Researcher: The target is a competence protein from Bacillaceae, possibly just one domain of it.

Its sequence is: MKILENYKITTDTMALVEEYHQDYNSIIYDKNGTYYSKQTVRSLLNEACIERISTYDGRIKAVRQRFPYRKKTPLVICLQERICAFPTTSPDNYGCKWIFPYHLHMGTMKDGQLIASFKNGVQLTLSCSFYVFNRQRERTANCLNYFESNLSN

The starting design, an 85-residue minibinder, is: MSKKEDLTNSEKKQFKEFMEGFPKEAVKELNKFIERAKEARSGTGDMTIEEALEEFERKVKKKSKGVPKNFVDDLMDDAEEFLED

What is the site like?

Modeller: It combines loops with a helix carrying Tyr131 and Arg135, and the binder meets it with its first and third helices. All the structures and outcomes here are computed at that interface rather than measured.

Researcher: How does predicted affinity change with Phe71Asn in the binder?

Modeller: It falls. Phe71, on the third helix, rests against the target's Asn93. With asparagine the complex has no reliable pose, so lost packing is only a tentative explanation.

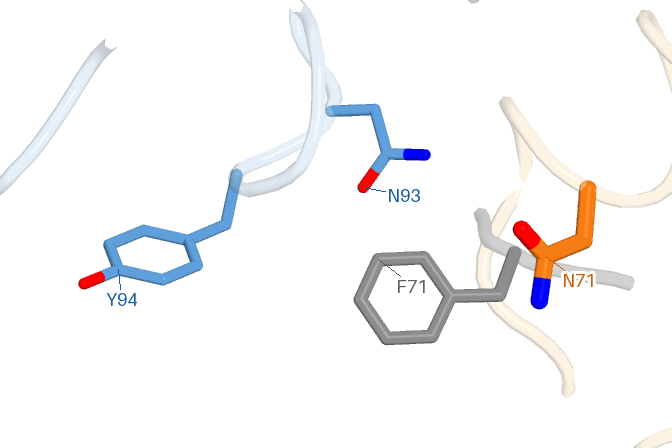
Phe71Asn near the target's Asn93 and Tyr94, with the old side chain gray, the new one orange and target residues blue. Here and below, any dashes link polar atoms that lie close in one sampled model; the discussion ignores those that don't recur across predictions.

Researcher: How should Ile34Glu rank against the incumbent, our best design so far?

Modeller: Far above it in predicted binding, and it becomes the incumbent. Ile34, on the first helix, packs against the target's Tyr131. Glutamate keeps that contact and adds a hydrogen bond to the target's Ser129, which plausibly anchors the helix. The binder also picks up contacts with the target's Tyr20 and Gln22.

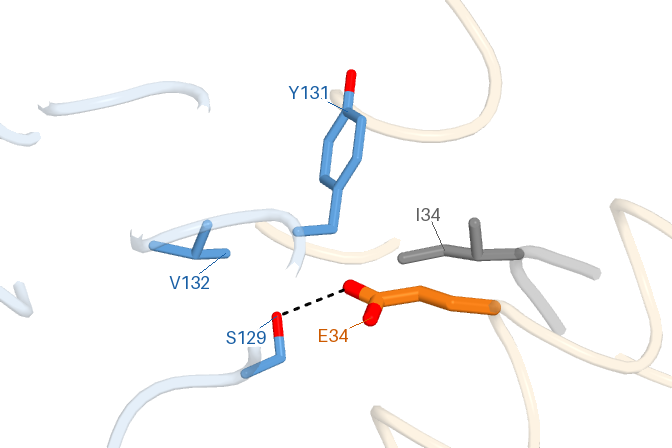
Ile34Glu beside the target's Ser129, Tyr131 and Val132.

Researcher: Will Asn9Asp let the binder engage the target more strongly?

Modeller: No, about as strongly in the prediction, so Asn9 stays. This first-helix residue leans on the target's Gln22, which aspartate only grazes. That contact seems to matter little.

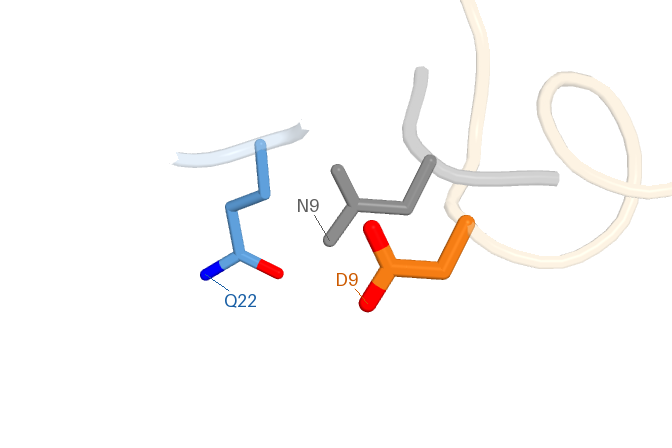
Asn9Asp beside the target's Gln22.

Researcher: What does Asp85Phe do to predicted affinity?

Modeller: It lowers it. Asp85, at the binder's tail, packs and hydrogen-bonds with the target's Tyr131 and forms a salt bridge with its Arg135. Phenylalanine can make neither polar interaction and hardly reaches the tyrosine, which likely explains the drop.

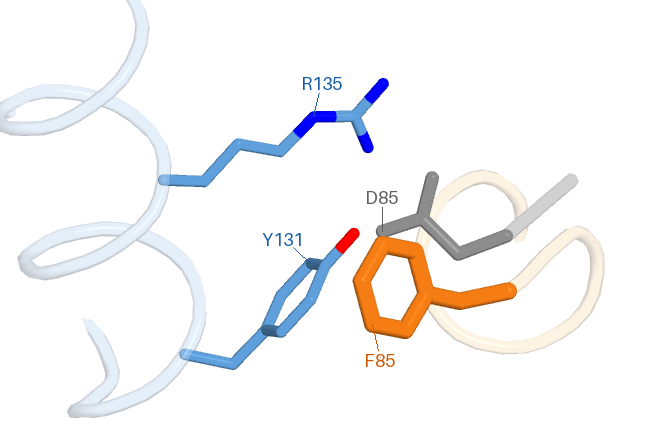
Asp85Phe near the target's Tyr131 and Arg135.

Researcher: Where does Asn31Asp rank?

Modeller: Far below the incumbent in predicted binding. Asn31, on the first helix, sits against the target's Ser129 and hydrogen-bonds to the backbone of its Phe130. The variant has no dependable pose, but aspartate lacks the amide's hydrogen-bond donor and brings a charge, and either could spoil that fit.

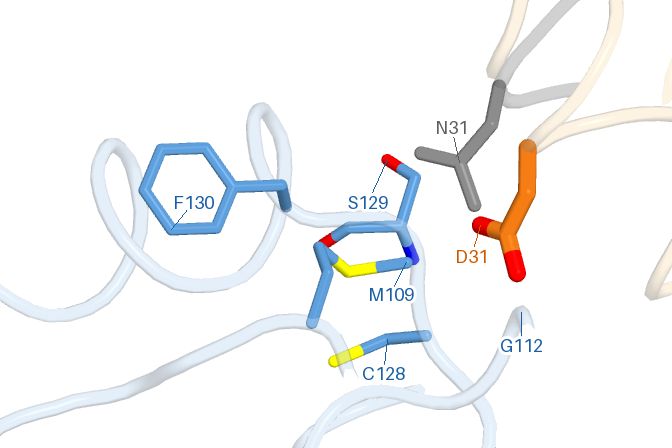
Asn31Asp laid onto the earlier design's pose, near the target's Met109, Ser129 and Phe130.

Researcher: Will Phe82Met strengthen binding?

Modeller: No, predicted binding is far weaker. Phe82, on the third helix, lies against the target's Tyr131. A flexible methionine may be a poor substitute for a flat ring there, though its pose is too uncertain to tell.

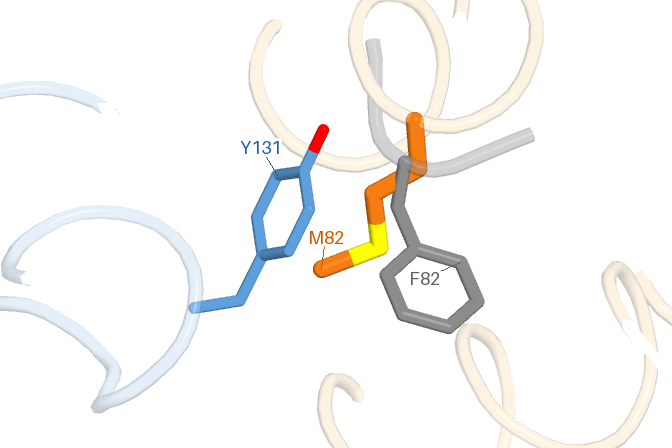
Phe82Met beside the target's Tyr131.

Researcher: Describe the change in predicted affinity from Phe15His.

Modeller: It falls sharply. Phe15, on the first helix, packs against the target's Tyr20 and Tyr94. Histidine leaves the placement of the binder uncertain; its smaller, more polar ring probably suits those tyrosines less well.

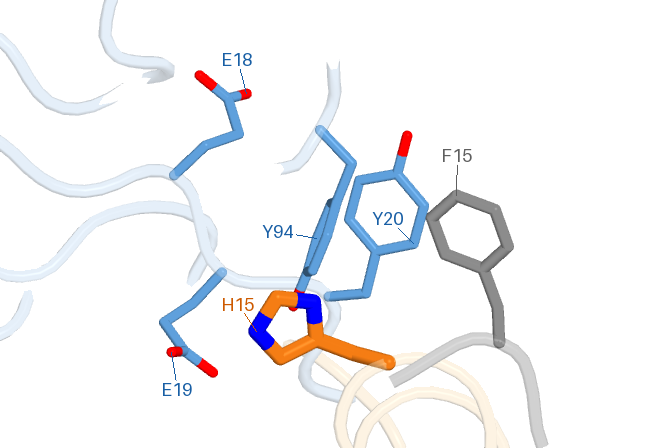
Phe15His laid onto the earlier design's pose, near the target's Glu19, Tyr20 and Tyr94.

Researcher: How does Ser42Lys compare with the incumbent?

Modeller: It is predicted to rank below it. Neither side chain at this first-helix position keeps in touch with the target. The binder's Asn70 loses a hydrogen bond to the target's Asn93, but the contacts don't show why.

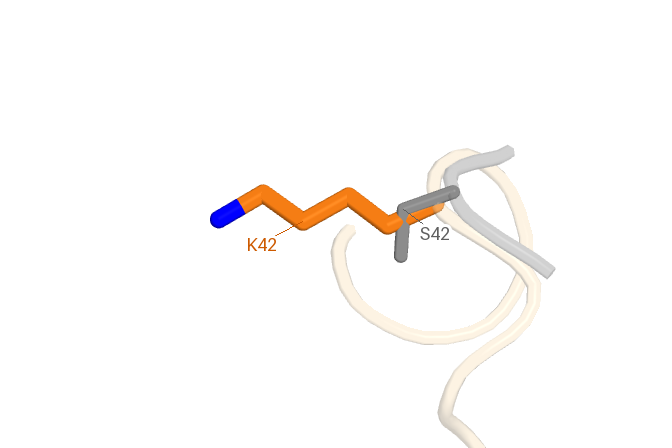
Ser42Lys, with no target residue close enough to draw.

Researcher: Will Lys16Asp give a tighter hold?

Modeller: No, a looser one is predicted. Lys16, on the first helix, forms a salt bridge with the target's Glu19. Aspartate makes no lasting contact, and the binder sits differently. Reversing the charge presumably turns attraction into repulsion.

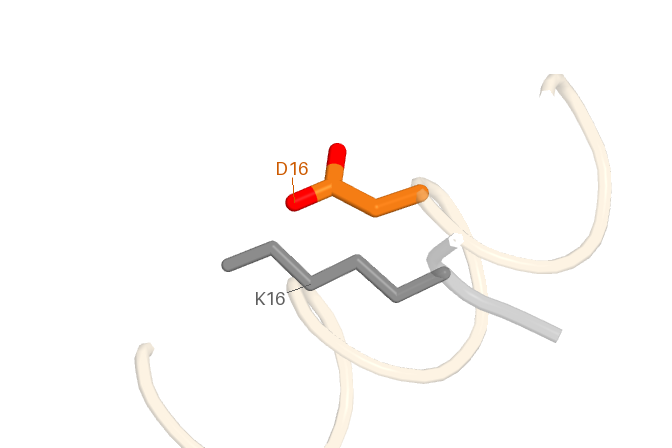
Lys16Asp with the old binder laid onto the new pose, and no target residue close enough to draw.

Researcher: How does predicted affinity respond to Met19Gln?

Modeller: It drops steeply. Met19, on the first helix, packs against the target's Tyr94, whereas glutamine only brushes the target's Tyr20, Tyr94 and Gly95. Salt bridges from the binder's Glu81 and Asp85 also go. This spot appears to need a nonpolar side chain.

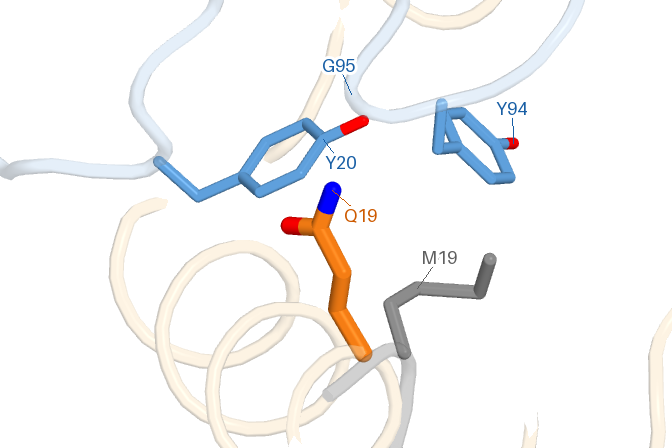
Met19Gln near the target's Tyr20, Tyr94 and Gly95.

Researcher: Where should Pro23Leu rank?

Modeller: Far above the incumbent in predicted binding, so it is carried forward alongside Glu34. Proline just skims the target's Ser127, and leucine just skims that and Tyr94, so the contacts hardly explain the gain. Position 23 lies within the first helix, and leucine may steady it by restoring the backbone hydrogen bond that proline cannot donate.

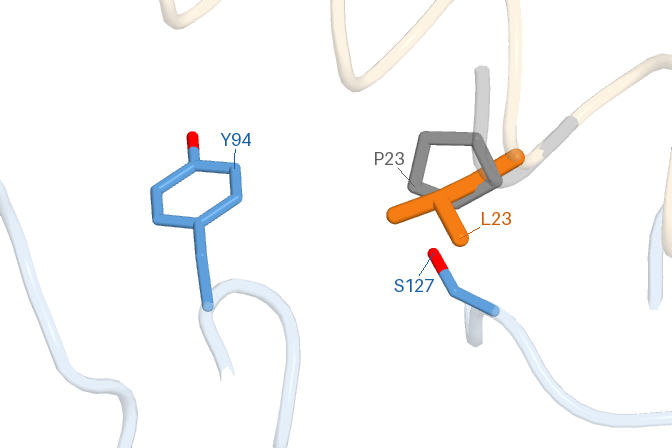
Pro23Leu near the target's Tyr94 and Ser127.

Researcher: Will Leu30Gln make the binder engage more strongly?

Modeller: No, less strongly in the prediction. Both side chains pack against the target's Ser129 from the first helix, so the contacts leave the cause open. Partly burying a polar amide may be the cost.

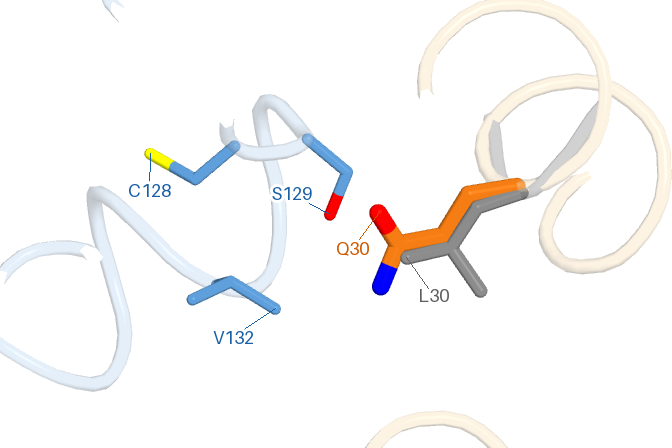
Leu30Gln near the target's Cys128, Ser129 and Val132.

Researcher: What happens to predicted affinity with Glu34Met?

Modeller: It falls. Methionine keeps the packing against the target's Tyr131 but loses the hydrogen bond to its Ser129, while other contacts rearrange. As with isoleucine, nonpolar contact alone seems to offer less.

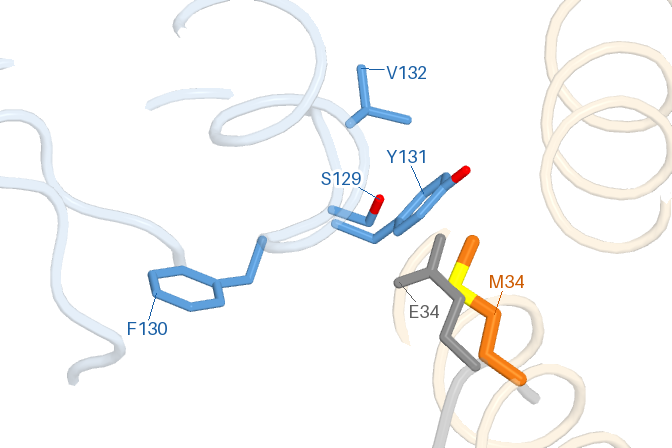
Glu34Met beside the target's Ser129, Phe130, Tyr131 and Val132.

Researcher: And how does Glu34Asp rank?

Modeller: Far below the incumbent in predicted binding. Aspartate has the same charge but is a carbon shorter, and makes only glancing contact with the target's Ser129 and Tyr131. Glutamate apparently succeeds by combining a hydrogen-bond acceptor with enough reach.

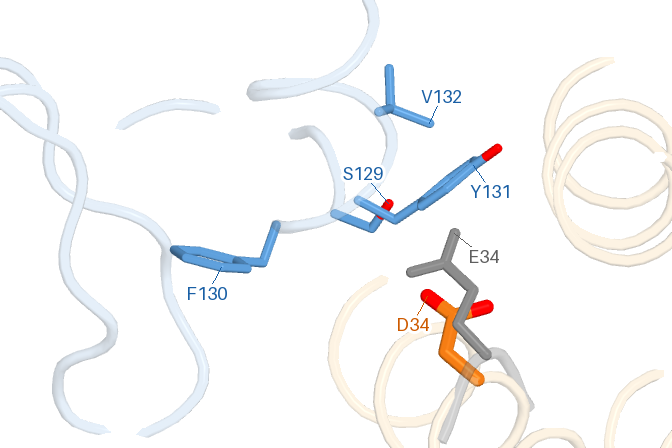
Glu34Asp beside the target's Ser129, Phe130, Tyr131 and Val132.

Researcher: Will Phe71Asn, made in the present incumbent, strengthen binding?

Modeller: Yes, binding is predicted to be stronger, and this becomes the incumbent. Phenylalanine packs against the target's Asn93 and Tyr94; asparagine instead hydrogen-bonds to the Tyr94 backbone. The binder's Asn70 gains a backbone hydrogen bond to Asn93, although its Glu81 loses salt bridges. The same replacement hurt the starting design, so perhaps Glu34, Leu23 or both now hold the binder where the amide can find its partner.

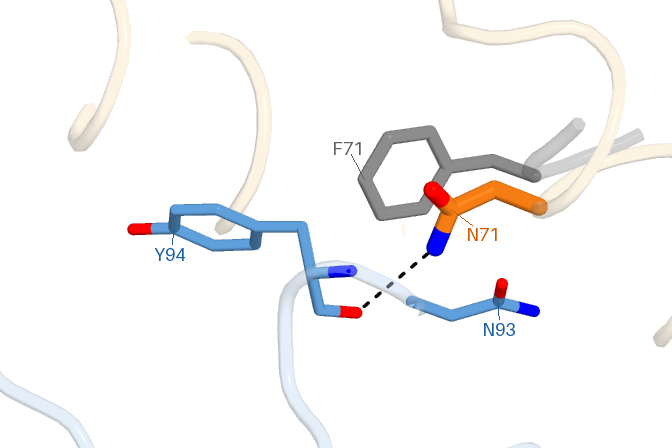
Phe71Asn beside the target's Asn93 and Tyr94.

Researcher: How does Asn9Asp affect predicted affinity in this background?

Modeller: It holds steady, and Asn9 stays. Asparagine now hydrogen-bonds to the target's Gln22, while aspartate simply rests against it. Again the position seems tolerant.

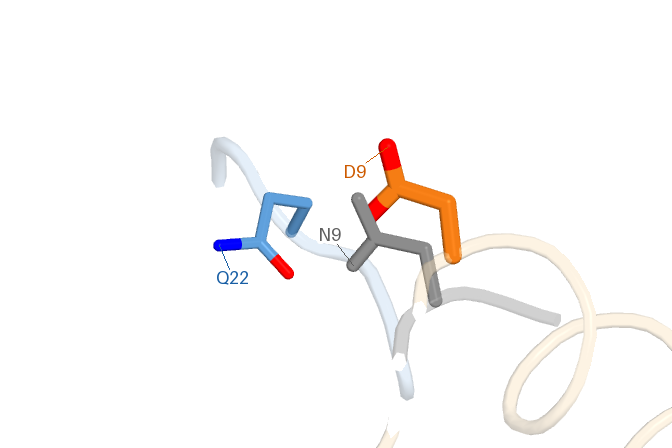
Asn9Asp next to the target's Gln22.

Researcher: Where does Asn71Gln rank?

Modeller: Level with the incumbent in predicted binding, so Asn71 remains. Glutamine keeps the hydrogen bond to the target's Tyr94 backbone and adds packing against Asn93 and Tyr94. The shared amide seems to matter more than its length.

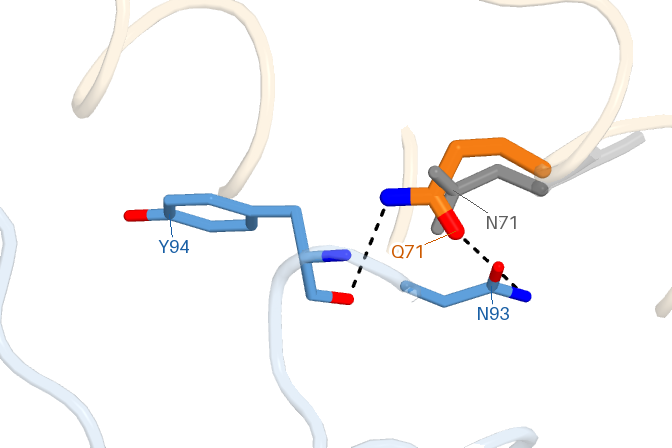
Asn71Gln beside the target's Asn93 and Tyr94.

Researcher: Which design is best overall?

Modeller: The one carrying Pro23Leu, Ile34Glu and Phe71Asn. It is predicted to bind far better than the start, with a confidently modelled interface.

Its sequence is: MSKKEDLTNSEKKQFKEFMEGFLKEAVKELNKFEERAKEARSGTGDMTIEEALEEFERKVKKKSKGVPKNNVDDLMDDAEEFLED

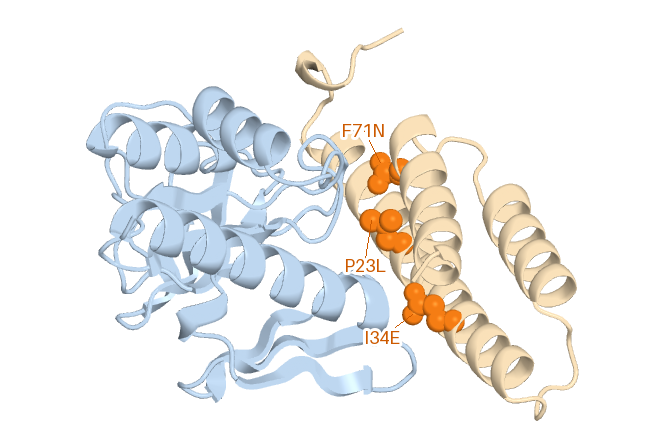
The final complex, with the target pale blue, the binder pale orange and the side chains that differ from the start as orange spheres.

Researcher: What does this target want from a binder?

Modeller: The predictions favor nonpolar contact with its tyrosines: binder Phe15 against Tyr20 and Tyr94, Met19 against Tyr94, and Phe82 against Tyr131. They also favor leucine at binder positions 23 and 30.

Around that packing, they favor well-placed polar groups: binder Glu34 reaching the target's Ser129, Asn31 meeting the Phe130 backbone and, once Glu34 and Leu23 are present, an amide at 71 meeting the Tyr94 backbone. Charges should be complementary, with binder Lys16 facing the target's Glu19, and binder Asp74, Asp77, Asp78 and Glu81 facing its Lys71, Lys72 and Arg135.

Binder position 9 accepts asparagine or aspartate. The predictions argue against proline at 23, more polar side chains at 15, 19 or 30, aspartate at 16, 31 or 34, nonpolar ones at 34, lysine at 42, methionine at 82 and phenylalanine in place of Asp85.